User: What is the target?

Expert: It is a grapevine (Vitis vinifera) protein containing a retrotransposon Copia-like N-terminal domain, possibly represented here by just one domain. The binder is a nanobody.

User: Here is the target sequence: MAFSSSASSNVIFAPPNIGHLVSIKLSDTNYLIWSSQIVLVLKSHDLMGFVDGFEPCPSKSLDGSLNPAYILWNKKDQCVLSWINATLSDKVLASVYGITSAREVWSSLANKFASQSRTRVHHLKRKL

And the starting nanobody, numbered sequentially along its chain: EVQLVESGGGLVQAGGSLRLSCVASGIDIEDNMLAWYRQPPGNERDWVATIREYSTKYADSVKGRFTVSRDNAKNTLYLQMNSLEPEDTATYYCWDNDNEIWGQGTLVTVSS

Computed backbone of the complex, before any changes:
């Protein structure tokens, strides 16, 4: 049995299974719908700060020792990252392979797909 | 062009106070999420404080001693640092989360 060296509570972050809460995989035509589902899951678990920047990474060290706040932060960050990755098609996942931060993957996907989604929405509006 | 320029760093005795300023140009910072980071000599850049419209957050190491604020009329972000300790010695940077830009940094040295 190994506890974190933190003096905080014994409550450990247990990542929930989100497979049934996110019904689609990200493709080049559904970014807006996909992102809205992820955002709802993140907000419902108070994890939106890991992708919007309001939960920044604390220092790894505190007074020469491993920072307990960093340990907890990293568990949550990696949980969000794993949720995002699990909702990506194999091709999309390959394109963000090696990114180890939830915020960085989120930003990369937004840059890669948001303009395609805006272009598609703009095109649909013009059809009327 | 968007720029963030920090100032107010310097040498201060332990227990003293300093106020850092970060003046933004090329953008309006009123509603942006902004932050202070610091990089102690030979170490990684560490988060210090974040401010958005109605919320602030602080690293545990500075909570109760540092206060982040902004003055929208001057387009300026501030960090008030009180009860300074030698461990607060670092180059301090401001960060605009929405535009993803850093300032150049201002050095703070706290002597015992």
């Amino acid at each position: 049995m190994a506890f974190s060296s933190s003096a905080s509570s014994n409550v450990i972050f247990a990542p929930p299974n989100i497979g049934h809460l996110v019904s689609i995989k990200l493709s080049d035509t559904n970014y807006l719908i996909w992102s809205s589902q992820i955002v709802l899951v993140l907000k419902s678990h108070d994890l939106m700060g890991f992708v919007d920047g309001f939960e920044p990474c604390p220092s790894k060290s505190l007074d020469g020792s491993l920072n307990p706040a960093y340990i907890l932060w990293n568990k949550k960050d990696q949980c969000v990252l794993s949720w995002i990755n699990a909702t990506l098609s194999d091709k999309v996942l390959a394109s963000v392979y090696g990114i180890t931060s939830a915020r960085e993957v989120w930003s990369s996907l937004a840059n890669k797909f948001a303009s395609q989604s805006r272009t598609r929405v703009h095109h649909l509006k013009r059809k009327l | 062009e968007v720029q963030l320029v920090e100032s107010g760093g310097g040498l201060v005795q332990a227990g003293g106070s300093l106020r850092l300023s970060c003046v933004a140009s090329g953008i309006d910072i009123e509603d942006n999420m902004l932050a202070w980071y610091r990089q102690p000599p030979g170490n990684e850049r560490d988060w210090v404080a974040t401010i958005r419209e109605y919320s602030t957050k602080y690293a545990d190491s500075v909570k109760g001693r540092f206060t982040v604020s902004r003055d929208n009329a001057k387009n300026t972000l501030y960090l008030q640092m009180n009860s300074l300790e030698p461990e607060d010695t670092a180059t301090y940077y401001c960060w605009d989360n929405d535009n993803e830009i850093w300032g150049q940094g201002t050095l703070v040295t706290v002597s015992s």

Where does it sit?

Expert: It lies against a target loop that includes G53, F54, E55, P56 and S59, with the target's helical residues D52 and R103 nearby. The structures, and the direction of every change in binding, are computed and have not been confirmed by measurement.

User: The first candidate has M33V, in the binder's CDR1. What happens?

Expert: Predicted affinity is far lower. The binder's M33 rests against the target's G53 and F54, and with valine the model finds no reliable pose. A short, branched side chain probably cannot reach that surface.

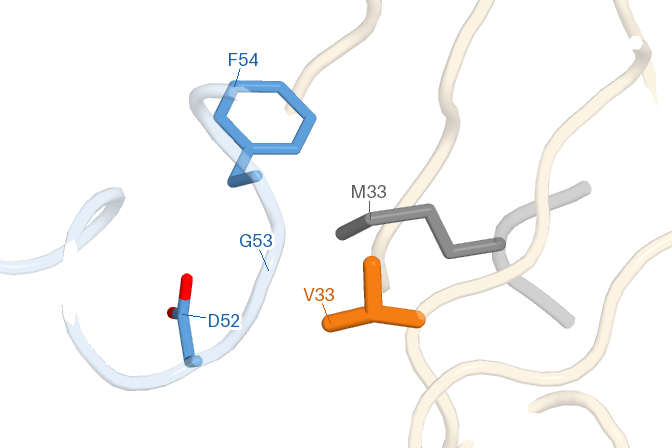
M33V near target D52, G53 and F54, with the old side chain gray, the new one orange and target residues blue. Dashes in these pictures mark polar contacts in a single prediction; the description keeps to bonds found in a majority of the models.

User: What about S55M+K57W, in CDR2?

Expert: The pair is predicted to weaken binding greatly, and the placement becomes uncertain. Both original residues touch the target's F54, and the lysine also hydrogen-bonds to its backbone and forms a salt bridge with target E55. Tryptophan cannot supply that charge, though either swap could be responsible.

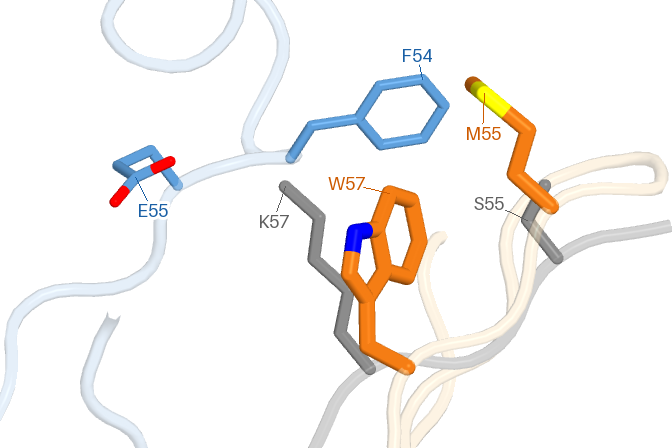
S55M+K57W beside target F54 and E55.

User: And E100L, in CDR3?

Expert: It is much less likely to bind, by the model, which settles on no pose. The binder's E100 forms a salt bridge with the target's R103. Leucine has no charge, so losing that pairing plausibly matters in this arrangement.

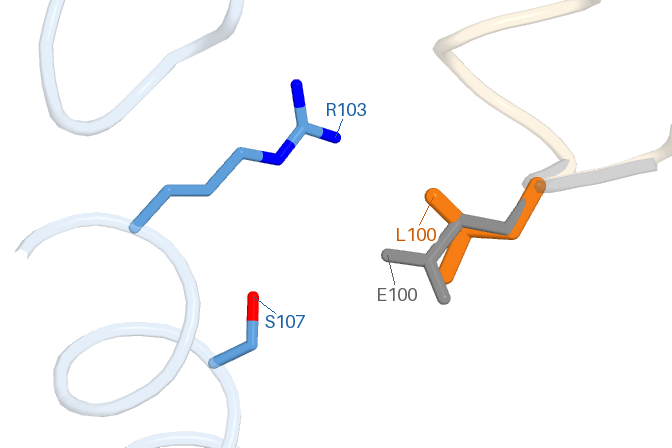
E100L overlaid on the earlier pose, near target R103 and S107.

User: How does R52Y+N97E fare?

Expert: Predicted affinity is lower, with no dependable pose. The binder's R52 pairs with the target's D52 and leans on F54, while its N97 hydrogen-bonds to the target's D52 backbone and R103. Both sets of contacts are put at risk, so the cost cannot be divided.

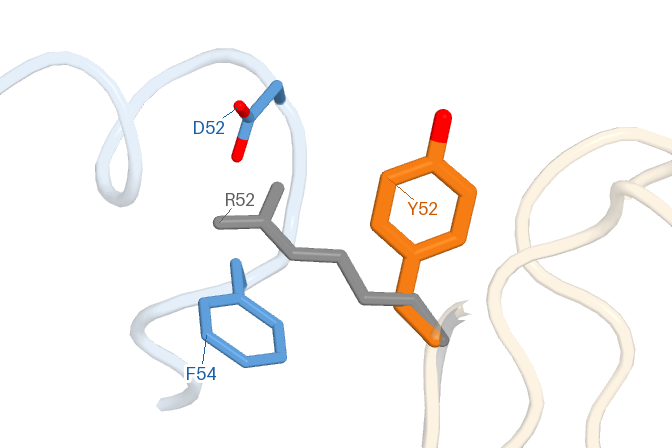
R52Y overlaid on the earlier pose, near target D52 and F54.

User: What does M33Q+K57L do?

Expert: It is predicted to destabilize the complex severely, leaving the pose unresolved. Glutamine makes the side chain facing target G53 and F54 polar, and leucine removes the charge that meets target E55. This candidate cannot separate the two effects.

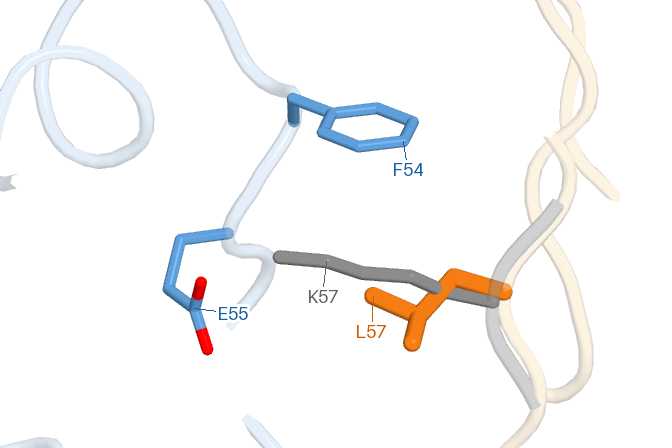
K57L overlaid on the earlier pose, near target F54 and E55.

User: And K57Y alone?

Expert: Binding is predicted to weaken sharply, and no convincing pose emerges. Tyrosine could in principle pack on the target's F54, but it cannot form a salt bridge with E55. That suggests the position needs lysine's charge, its slender shape, or both.

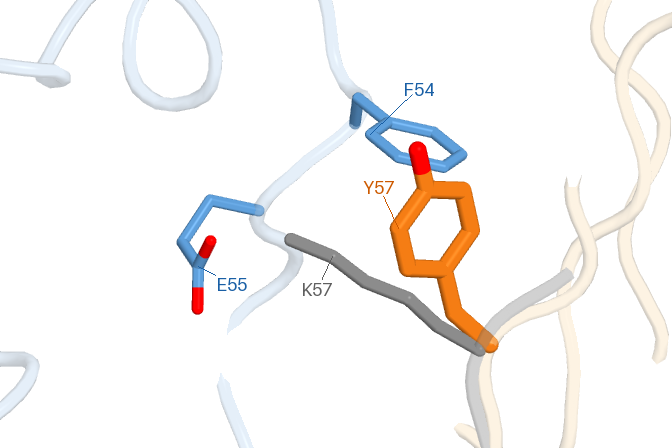
K57Y overlaid on the earlier pose, near target F54 and E55.

User: What happens with S55R?

Expert: It is predicted to strengthen binding, and this becomes the best design so far. Serine only touches the target's F54, whereas the longer, positive arginine keeps that contact and forms a salt bridge with target D52.

The pose also shifts. The binder's framework gains hydrogen bonds, from N43 to target D63 and from the R45 backbone to target S59. Meanwhile the binder's R52 loses its salt bridge, and its K57 and N97 lose their bonds to the target backbone. The benefit may reflect this whole rearrangement.

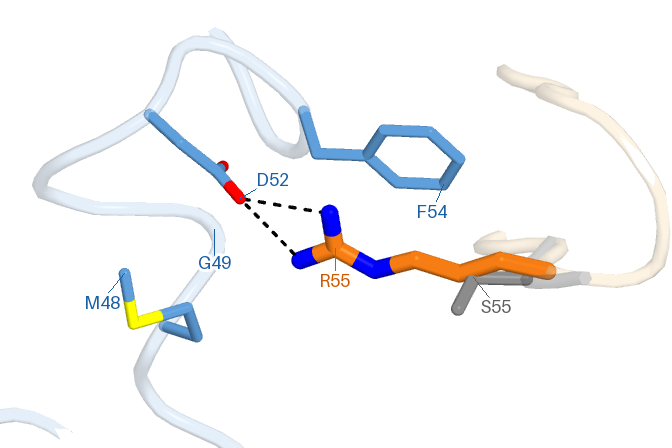
S55R near target M48, G49, D52 and F54, with the old binder overlaid on the new pose.

User: With S55R carried forward, what about D98Y in CDR3?

Expert: Predicted affinity falls a long way, and the model cannot place the binder reliably. The binder's D98 has no stable contact with the target, so the contacts do not explain this.

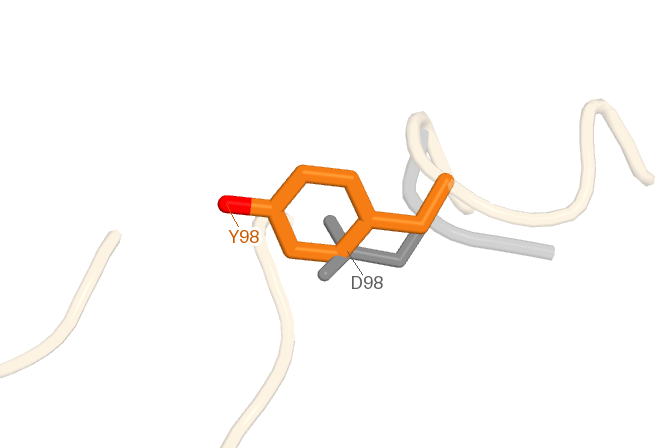
D98Y overlaid on the earlier pose, with no target residue close enough to draw.

User: And I51L+R55F?

Expert: That candidate is far less likely to bind, by the model, and its pose is in doubt. The binder's I51 only grazes the target's F54, while R55 packs there and pairs with target D52. Losing that salt bridge is a plausible cause, but the leucine may contribute.

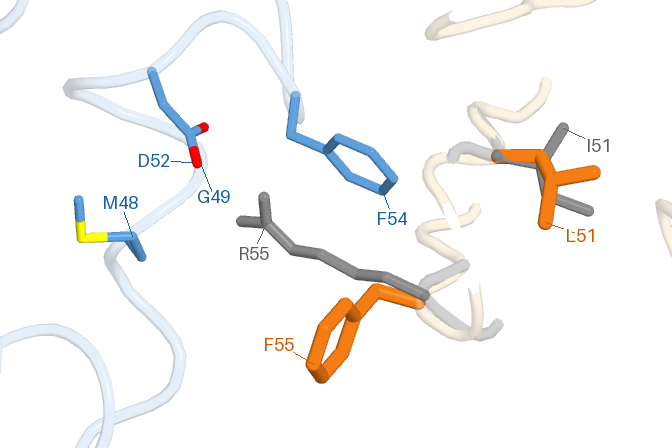
I51L+R55F overlaid on the earlier pose, near target M48, G49, D52 and F54.

User: How does K57W do by itself on this design?

Expert: It is predicted to destabilize the complex greatly, with no trustworthy pose. In the best design so far, K57 forms salt bridges with the target's D46 and E55 and packs against F54 and E55. A large neutral ring seems a poor match for that acidic patch.

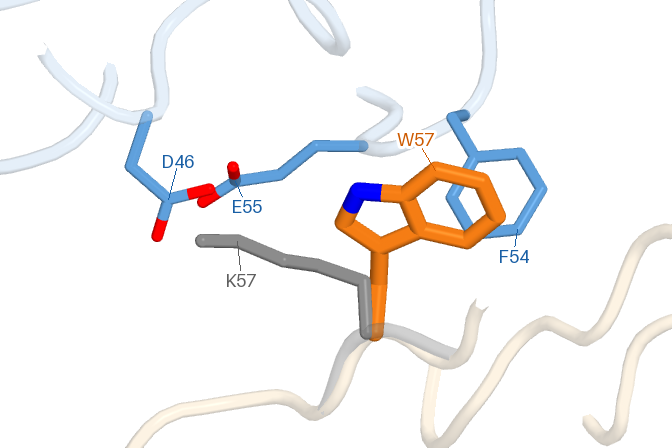
K57W overlaid on the earlier pose, near target D46, F54 and E55.

User: What about R52Y alone?

Expert: Predicted affinity is much lower, and no clear pose survives. By now the binder's R52 only packs against the target's F54, so there is no salt bridge to lose. A rigid ring may fit badly where a flexible chain lies.

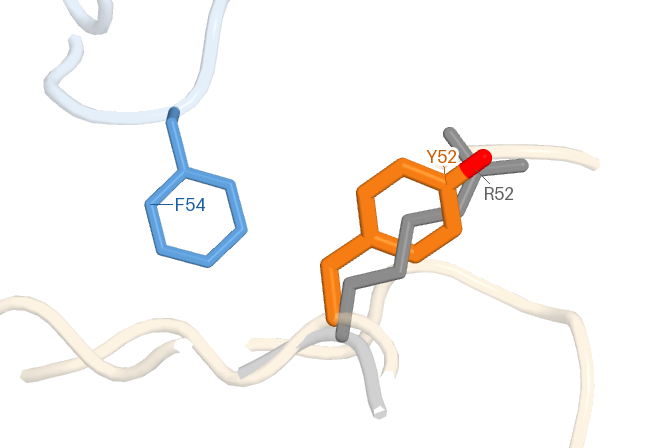
R52Y overlaid on the earlier pose, near target F54.

User: And R52Q?

Expert: Predicted affinity is about the same, so arginine stays. Glutamine packs against the target's F54 as arginine does. Together with the tyrosine result, this suggests that shape and flexibility count for more than charge here.

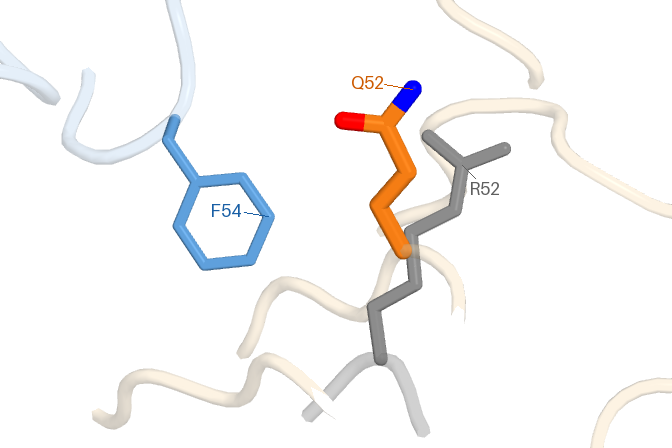
R52Q beside target F54.

User: What does N97D do?

Expert: It is predicted to stabilize the complex, giving a new best design so far. In the shifted pose the binder's N97 has no lasting target contact. Aspartate is similar in size but negative, and forms a salt bridge with the target's R103, which probably explains the gain. The binder's D46 also comes to rest on target S59, while the R45 backbone bond to that serine is lost.

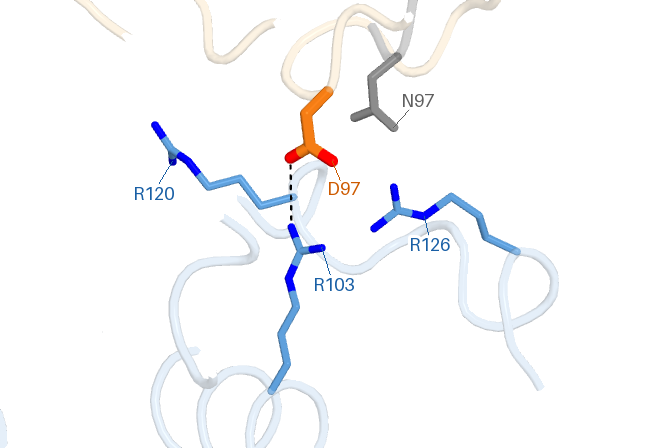
N97D near target R103, R120 and R126.

User: Building on S55R+N97D, how does M33Q+D98Y fare?

Expert: Predicted binding is essentially unchanged, and neither swap is kept. Glutamine retains methionine's packing on target F54 and hydrogen-bonds to the backbone of target D52 and G53. However, the pose shifts and the binder's R55 loses its salt bridge, perhaps offsetting that. Tyrosine, like the aspartate it replaces, makes no steady contact, and it is unclear why it is tolerated this time.

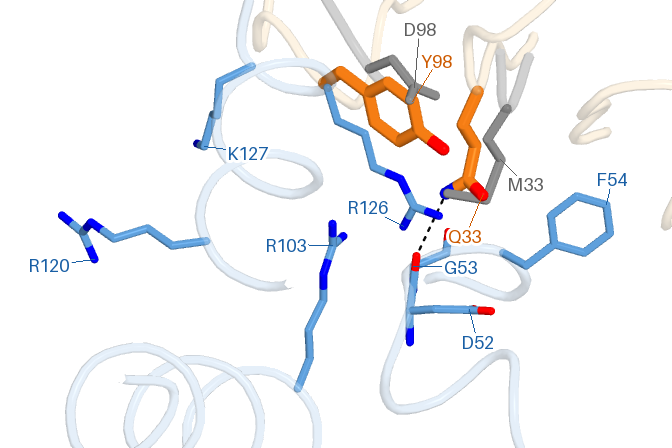
M33Q+D98Y near target D52, G53, F54, R103, R120, R126 and K127.

User: And N99D?

Expert: It is about as likely to bind, by the model, and is not carried forward. The binder's N99 has no consistent contact, and aspartate only brushes the target's R126, apparently too lightly for the opposite charges to help.

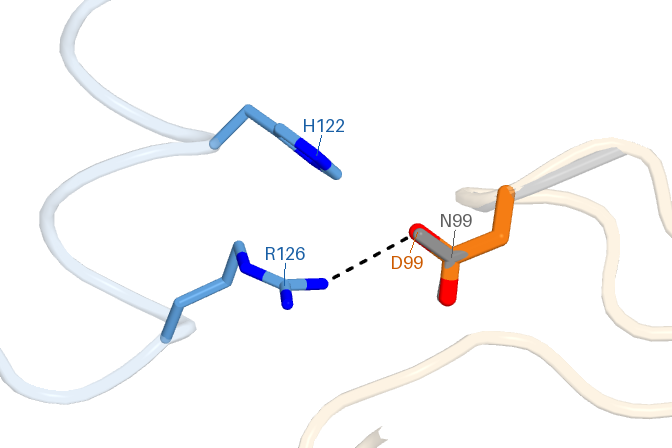
N99D near target H122 and R126, with the old binder overlaid on the new pose.

User: What about M33F+T50I?

Expert: Predicted affinity stays roughly level, so the best design so far stands. Phenylalanine covers the target's G53 and F54 as methionine does. Isoleucine packs on target F54 and P56, but gives up threonine's hydrogen bond to the F54 backbone.

As the pose shifts, the binder's E44 and D46 gain hydrogen bonds to target S61 and S59, respectively. The binder's K57 loses its salt bridge to target D46, and both it and W47 stop packing on target E55. The gains and losses seem to cancel.

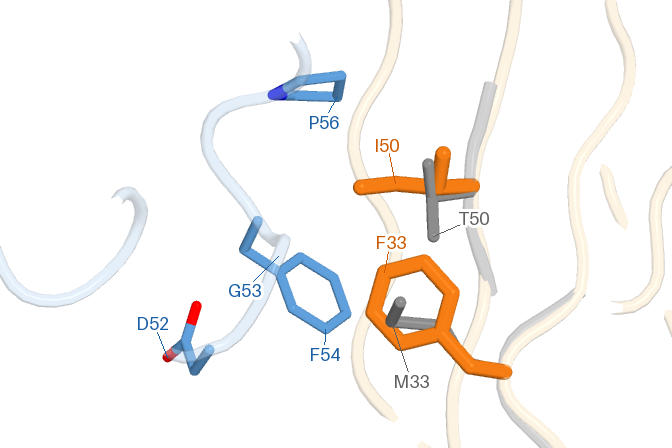
M33F+T50I near target D52, G53, F54 and P56, with the old binder overlaid on the new pose.

User: And M33Q+E100K?

Expert: The pair is predicted to strengthen binding, making this the best design so far. Glutamine trades methionine's packing on target G53 for a hydrogen bond to the target's D52 backbone, while still touching F54.

The binder's E100 has no steady contact by this stage, which may be why it can now be replaced. Yet lysine puts a positive charge near the target's R103, which would normally be unfavorable. The new hydrogen bond may help, but neither swap is tested alone, so neither can take the credit.

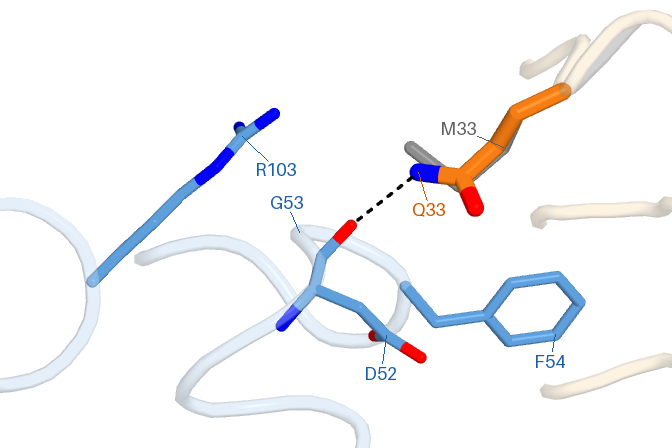
M33Q near target D52, G53, F54 and R103.

User: With both kept, what does Q33G+D97P do?

Expert: Binding is predicted to weaken drastically, and the model loses any firm pose. Glycine removes the side chain that bonds to the target's D52 backbone and touches F54. Proline removes the charge that pairs with target R103 and may distort CDR3. Either could be enough.

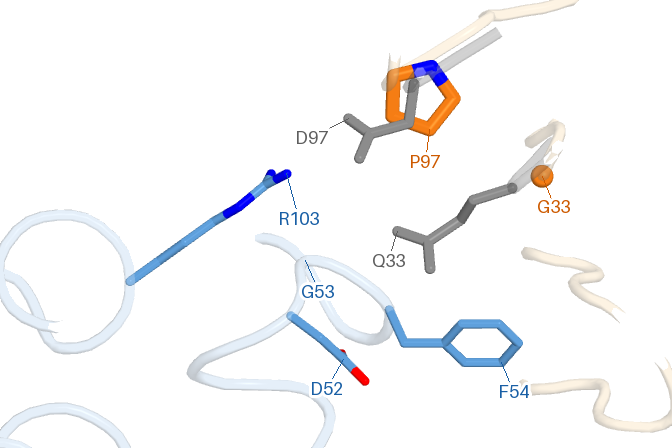
Q33G+D97P overlaid on the earlier pose, near target D52, G53, F54 and R103.

User: Which design is best overall?

Expert: It is the one carrying M33Q+S55R+N97D+E100K. Its predicted affinity is far higher than the starting design's, and the model is confident of its interface.

Its sequence is: EVQLVESGGGLVQAGGSLRLSCVASGIDIEDNQLAWYRQPPGNERDWVATIREYRTKYADSVKGRFTVSRDNAKNTLYLQMNSLEPEDTATYYCWDDDNKIWGQGTLVTVSS

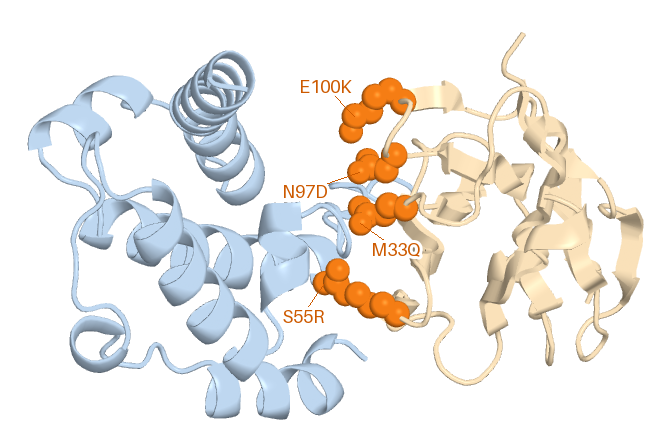
The whole final complex, with the target pale blue, the binder pale orange and side chains that differ from the start as orange spheres.

User: So what does this target want from a binder?

Expert: The predictions favor surrounding the target's F54 with binder positions 33, 50, 52, 55 and 57, and matching the charges nearby. That means arginine at 55 for target D52, lysine at 57 for target D46 and E55, and aspartate at 97 for target R103.

Position 33 appears to need reach, which methionine, glutamine and phenylalanine all provide, with glutamine also bonding to the target backbone. Position 52 accepts a flexible arginine or glutamine, and threonine at 50 bonds to the target's F54 backbone. The framework contributes too, with binder W47 against target E55 and P56, binder D46 at target S59, and binder N43 at target D63.

The predictions argue against valine at 33, tyrosine at 52 and aromatic rings at 57, and every candidate that removes a salt-bridging charge at 55, 57 or 97 fares much worse. Swaps at 98 and 100 seem to depend on the rest of the design, so they are best judged afresh whenever it changes.